# A minibinder for a dienelactone hydrolase domain-containing protein

Let's begin with the surface our binder covers. It belongs to a dienelactone hydrolase domain-containing protein from Burkholderiales, and it consists mainly of two helices and neighbouring loops, mixing hydrophobic and polar side chains. The structures and outcomes we'll discuss all come from a computer model: plausible, but untested by experiment.

Here is the target: MPVTSTQRILVAQQFVRFGFGEHIEAGAPFYSADFLTQELTTTEVQAVLSVVERFNAFSGGAVAGAIERFRGRVRSWRFGRAGAPVLVVTLPYWTHQVEEEPLGAPTGTLITDQDHLALVEELRQLFVKDLDVLKFEPYPGVAHSWAAWWR

And our 94-residue starting binder: SLYARLMRLKRRNPNLSPRTRKALEEIIAFVEELEEKGYTPEEVVEKKNAKVDEIAAKYPNDKEIKKLILGVDRAALKSLLAAMGMPDDEDERR

The binder meets the target with its third and fourth helices and its tail. Each trial swaps binder residues in the current lead, the best design so far.

## Trial 1: isoleucine in place of Leu70, glutamine in place of Lys78

On the binder's fourth helix, Leu70 rests against target Phe18, and Lys78 forms a salt bridge with target Glu44. Predicted affinity increases, and we carry both swaps forward. Ile70 only grazes Phe18, while Gln78 both hydrogen-bonds to Glu44 and lies against it. That fit may compensate for the lost charge, though we can't divide the credit.

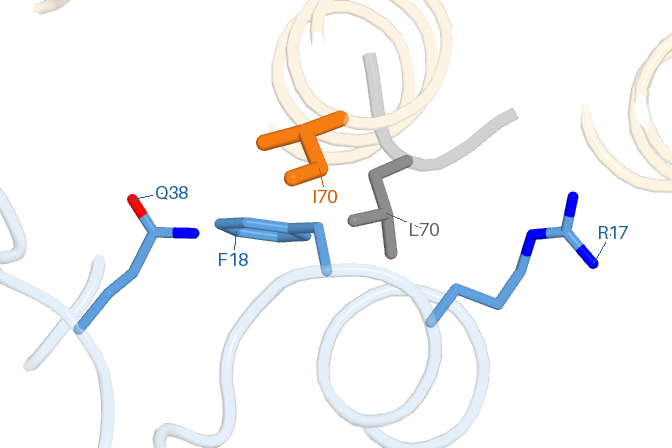
Isoleucine in place of Leu70 near target Arg17, Phe18 and Gln38, with the old side chain gray, the new orange and the target blue. The close-ups each come from a single predicted structure, whose polar contacts are dashed; the text follows the consensus of the predictions, so the two can differ.

## Trial 2: leucine in place of Met86, glutamine in place of Glu92

In the tail, Met86 touches target Thr43, and Glu92 hydrogen-bonds to target Thr42 and Gly72. Here predicted affinity decreases. Leu86 keeps its contact, but Gln92 loses those bonds, and binder Arg74 and Gln78 lose hydrogen bonds too. The target's backbone may prefer a charged acceptor.

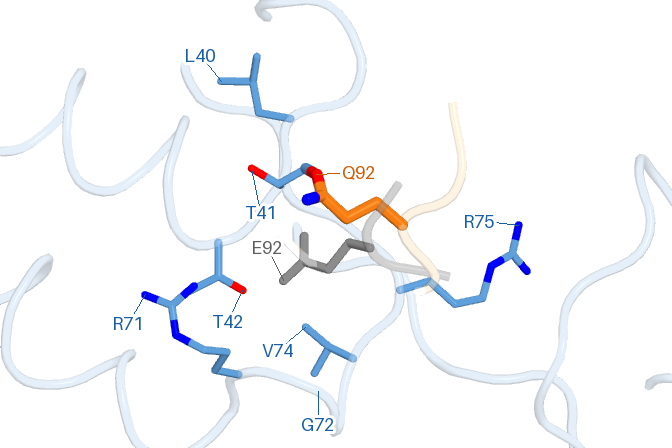
Glutamine in place of Glu92, near target Thr41, Thr42 and Gly72.

## Trial 3: histidine in place of Asp73, phenylalanine in place of Leu77

Back on the fourth helix, Asp73 pairs with target Arg17, and Leu77 nestles among target Val11, Gln14, Phe15 and Phe18. The result is an increase in predicted affinity, and this becomes the current lead. His73 lies against Arg17 without the salt bridge, and Phe77 keeps leucine's partners while reaching target Glu44. The ring plausibly fills this hydrophobic patch better, and binder Lys48 no longer sits near the like-charged Arg17. Either swap could be responsible.

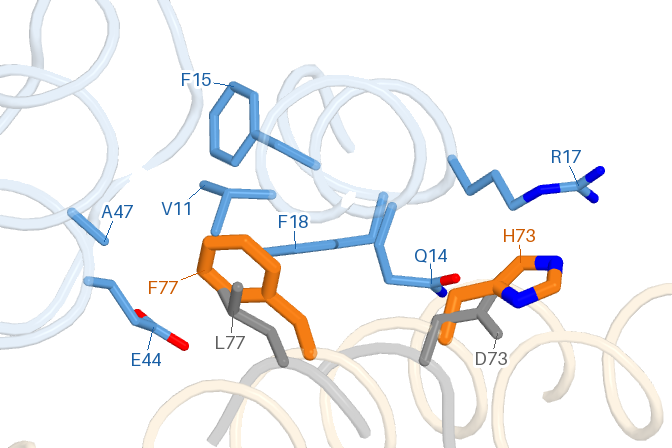
Histidine in place of Asp73 and phenylalanine in place of Leu77, near target Val11, Phe15, Arg17 and Phe18.

## Trial 4: glutamate in place of Pro87, aspartate in place of Arg93

Pro87 touches target Arg71, and its backbone bonds to target Thr43. Arg93 has no lasting partner here. Predicted affinity decreases. Glu87 keeps the backbone bond but leaves Arg71, Asp93 finds nothing, and binder Asp89 cedes target Thr41 to its neighbour Asp88. Perhaps proline's rigidity holds the tail in register.

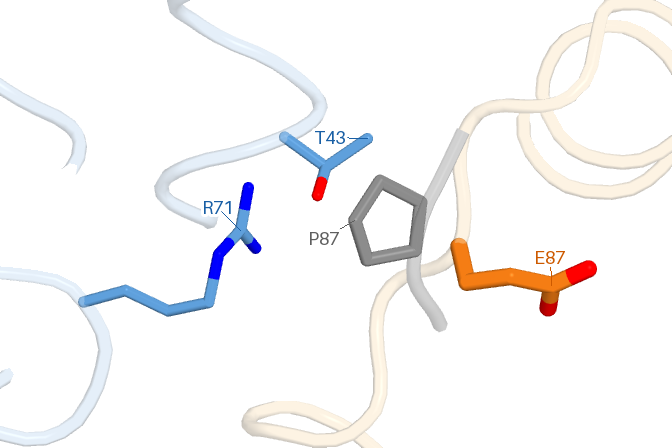
Glutamate in place of Pro87, near target Thr43 and Arg71.

## Trial 5: isoleucine in place of Val45, tyrosine in place of Pro87

Val45, on the third helix, leans on target Gln14, while Pro87 meets target Thr43 and Arg71. We see predicted affinity decrease. Ile45 keeps its contact, but Tyr87 hardly reaches Thr43, and binder Asp89 loses its bonds there. Again, the tail seems to need its proline.

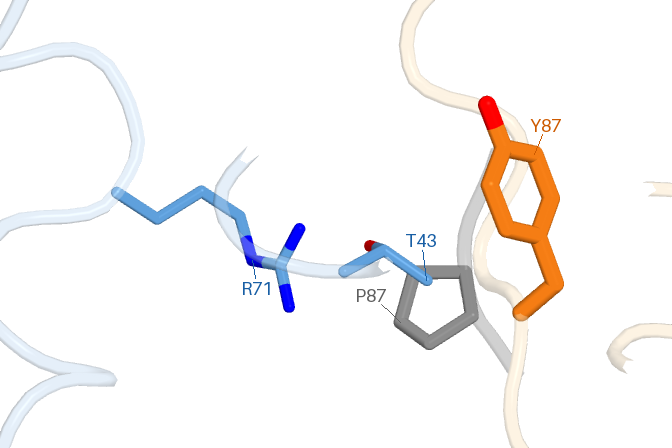
Tyrosine in place of Pro87, near target Thr43 and Arg71.

## Trial 6: tyrosine in place of Leu81, tyrosine in place of Arg94

Leu81, on the fourth helix, fits against target Thr43, Glu44 and Ala47. The terminal Arg94 just brushes target Thr107. Predicted affinity decreases sharply. Tyr81 keeps the same neighbours and Tyr94 has none, while binder Glu92 loses hydrogen bonds and Met84 leaves target Val11. Tyr81 may be too bulky.

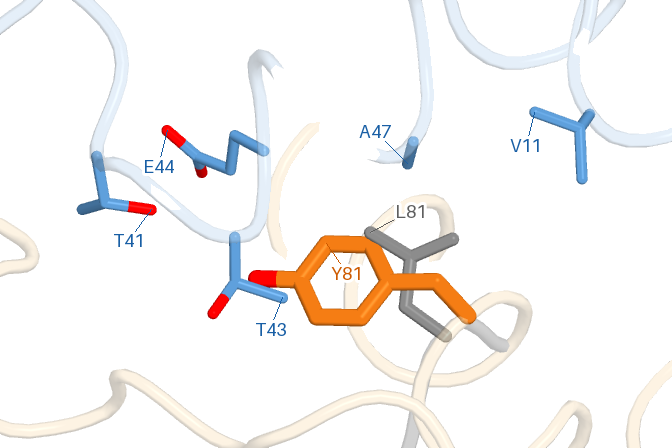
Tyrosine in place of Leu81, near target Thr43, Glu44 and Ala47.

## Trial 7: lysine in place of Leu81, aspartate in place of Arg93

Again we start with Leu81 against the target helix bearing Ala47, and Arg93 free. The decrease in predicted affinity is large. The model cannot place this binder reliably, so we have no contacts to read. Burying a charge at 81 is a plausible cost, though Asp93 may contribute.

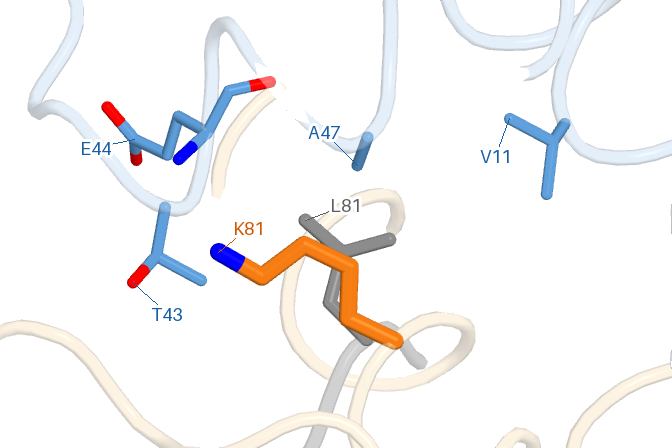
Lysine in place of Leu81, near target Val11, Thr43, Glu44 and Ala47.

## Trial 8: leucine in place of Lys67

Lys67 sits on the fourth helix, making no consistent contact with the target. Predicted affinity decreases steeply. Leucine makes none either, yet the distant binder Glu92 loses its bonds to target Thr42 and Gly72. The contacts don't tell us why.

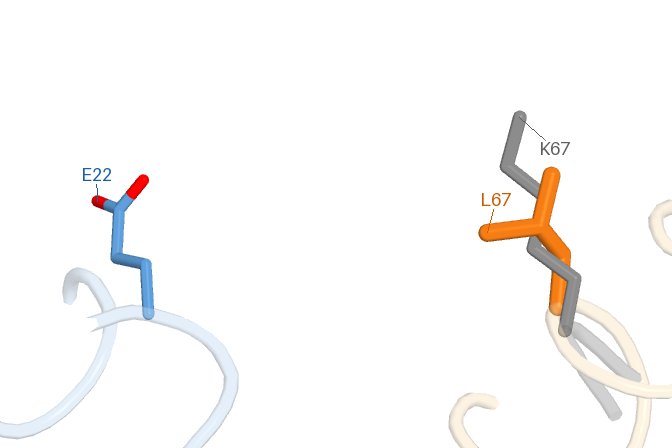
Leucine in place of Lys67, near target Glu22.

## Trial 9: leucine in place of Ile70, valine in place of Phe77

Ile70 now rests on target Phe18, and Phe77 covers the patch around target Val11, Phe15 and Phe18. We get a large decrease in predicted affinity, and the binder's placement becomes uncertain. Our starting design accommodated Leu70, so suspicion falls on valine, probably too short to fill the patch.

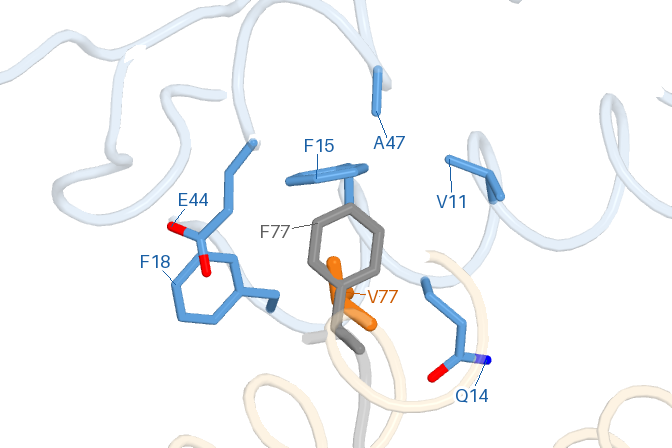
Valine in place of Phe77, near target Val11, Phe15 and Phe18.

## Trial 10: lysine in place of Asn49, glutamate in place of Arg93

Asn49, on the third helix, hydrogen-bonds to target Gln14 and touches target Arg17. Arg93 has no regular partner. Predicted affinity decreases greatly, and no dependable binding arrangement emerges. Lys49 might repel Arg17, or Glu93 might overload an already acidic tail.

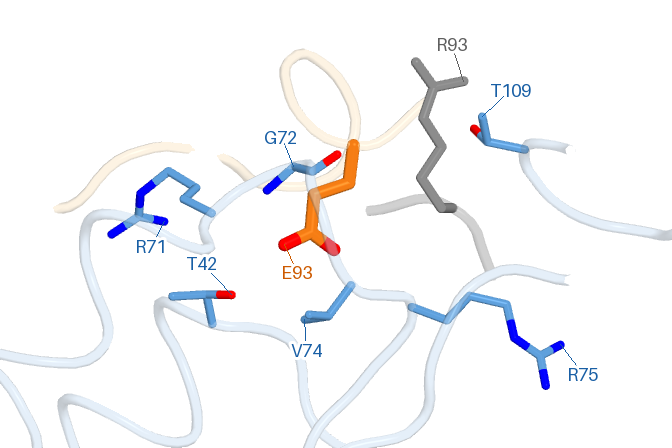
Glutamate in place of Arg93, overlaid on the earlier design's pose, near target Thr42, Arg71 and Arg75.

## Trial 11: arginine in place of Ala76

Ala76, on the fourth helix, scarcely reaches target Gln14. This swap brings a large decrease in predicted affinity. Arginine does settle against Gln14, so more contact isn't necessarily better. Crowding, or repulsion from target Arg17, could be the cost.

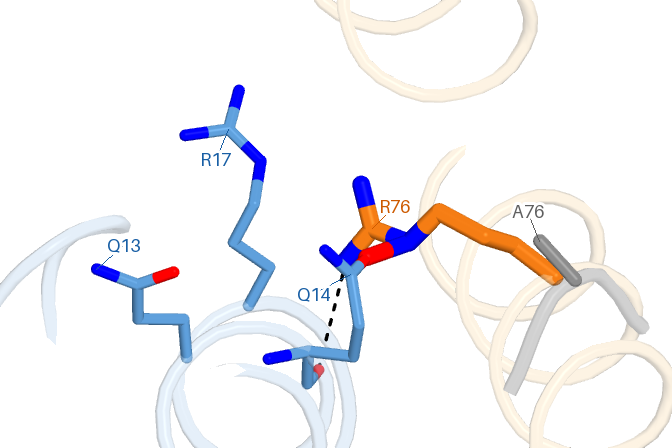
Arginine in place of Ala76, near target Gln13, Gln14 and Arg17.

## Trial 12: glutamine in place of Glu46

Glu46, on the third helix, lies against target Leu10. Predicted affinity increases, and the swap joins the current lead. Glutamine makes the same contact, so the explanation isn't obvious, but a neutral amide may be easier to shield from water beside leucine.

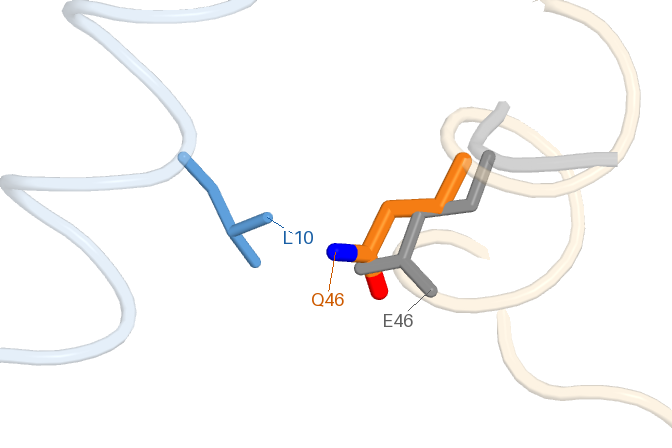
Glutamine in place of Glu46, beside target Leu10.

## Trial 13: serine in place of Thr40, proline in place of Lys63

Neither Thr40, in a loop, nor Lys63, on the fourth helix, holds on to the target. Predicted affinity decreases substantially. Pro63 skims target Glu22, and binder Met84 trades target Pro2 for Val3, which explains little. Proline may disturb the helix, since it lacks a backbone amide hydrogen.

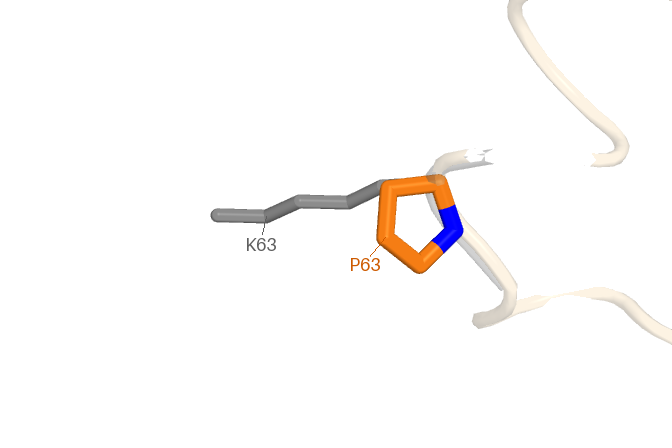
Proline in place of Lys63, with no target residue close enough to draw.

## Trial 14: methionine in place of Leu81, arginine in place of Met84

Leu81 meets target Thr43, Glu44 and Ala47. One helical turn along, Met84 touches target Pro2, Gln7 and Val11, and bonds to target Met1 through the backbone. There is a steep decrease in predicted affinity. Met81 lets go of Glu44, Arg84 touches only Met1, and binder Leu80 leaves Val11. This largely hydrophobic corner probably suits a charge poorly.

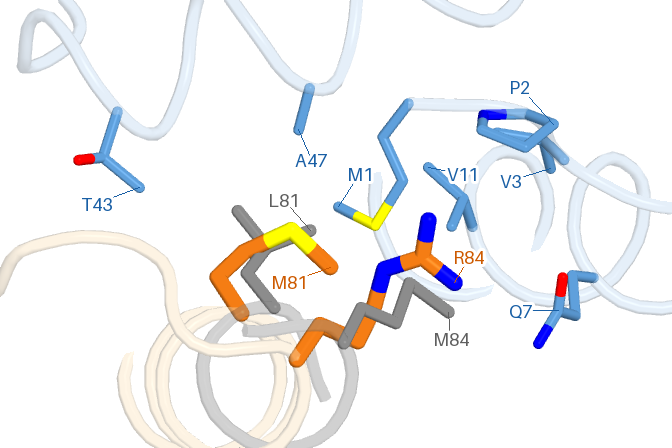
Methionine in place of Leu81 and arginine in place of Met84, near target Met1, Val11 and Ala47.

## Trial 15: aspartate in place of His73, tyrosine in place of Ala76

His73 rests on target Arg17, with a backbone bond to target Gln14, which Ala76 grazes. Predicted affinity decreases by a wide margin. Asp73 restores the salt bridge, but Tyr76 makes little contact, and the binder's third helix loses contacts with target Leu10 and Gln14. Like arginine, tyrosine may be too large at 76.

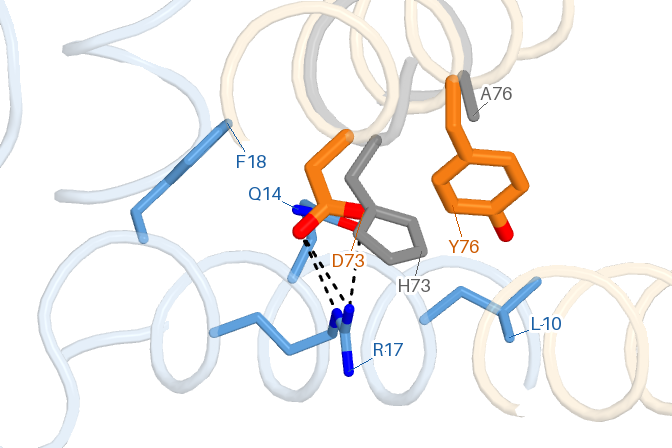
Aspartate in place of His73 and tyrosine in place of Ala76, near target Leu10, Gln14 and Arg17.

## Trial 16: isoleucine in place of Arg74, threonine in place of Glu92

Arg74, on the fourth helix, touches target Phe18, hydrogen-bonds to target Gln38 and Glu39, and pairs with target Glu44. Glu92 bonds to target Thr42. Predicted affinity decreases dramatically, and the binder shifts position. Ile74 keeps only Phe18, and Thr92 merely brushes target Arg75. Losing both polar anchors is the likely cause.

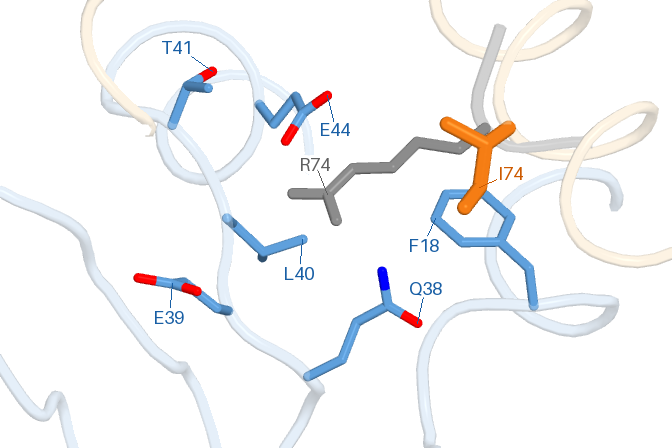
Isoleucine in place of Arg74, near target Phe18, Gln38, Glu39 and Glu44.

## Trial 17: arginine in place of Ile70

Ile70 lies against target Phe18. With this swap, predicted affinity decreases. Arginine hardly meets the ring, and binder Met84 loses target Pro2. A compact hydrophobic side chain seems a better neighbour for phenylalanine.

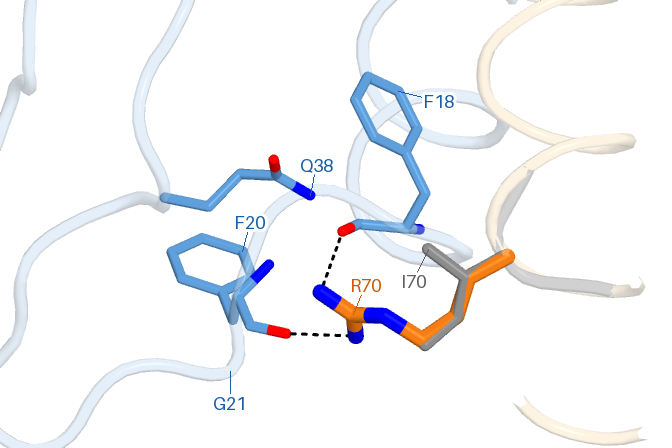
Arginine in place of Ile70, near target Phe18 and Gln38.

## What this target wants from a binder

Our best design comes from trial 12 and carries Gln46, Ile70, His73, Phe77 and Gln78. Its interface is modelled with confidence, and its predicted affinity is far above the starting binder's.

Here is its sequence: SLYARLMRLKRRNPNLSPRTRKALEEIIAFVEELEEKGYTPEEVVQKKNAKVDEIAAKYPNDKEIKKLIIGVHRAAFQSLLAAMGMPDDEDERR

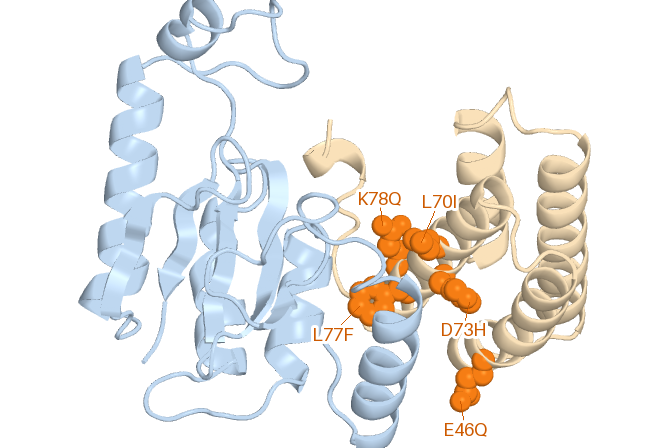
The final complex, with the target pale blue, the binder pale orange and side chains that differ from the start as orange spheres.

So what should we take away, remembering that most swaps came in pairs? The predictions favor a hydrophobic centre on the binder: Phe77 over target Val11, Phe15 and Phe18, flanked by Ile70, Leu80, Leu81 and Met84. Around it, they favor neutral polar side chains: Gln46 by target Leu10, Asn49 and His73 by target Arg17, and Gln78 by target Glu44.

They also favor keeping the binder's charged anchors. Arg74 holds target Gln38, Glu39 and Glu44, while Asp89 and Glu92, following the rigid Pro87, grip target Thr41 to Thr43. In the final model, binder Arg93 also pairs with target Glu39.

The predictions argue against charge in the hydrophobic centre, bulk at 76 or 81, a small residue at 77 and proline within the fourth helix. And as binder Lys67 reminds us, even a residue without a lasting target contact may not be free to change.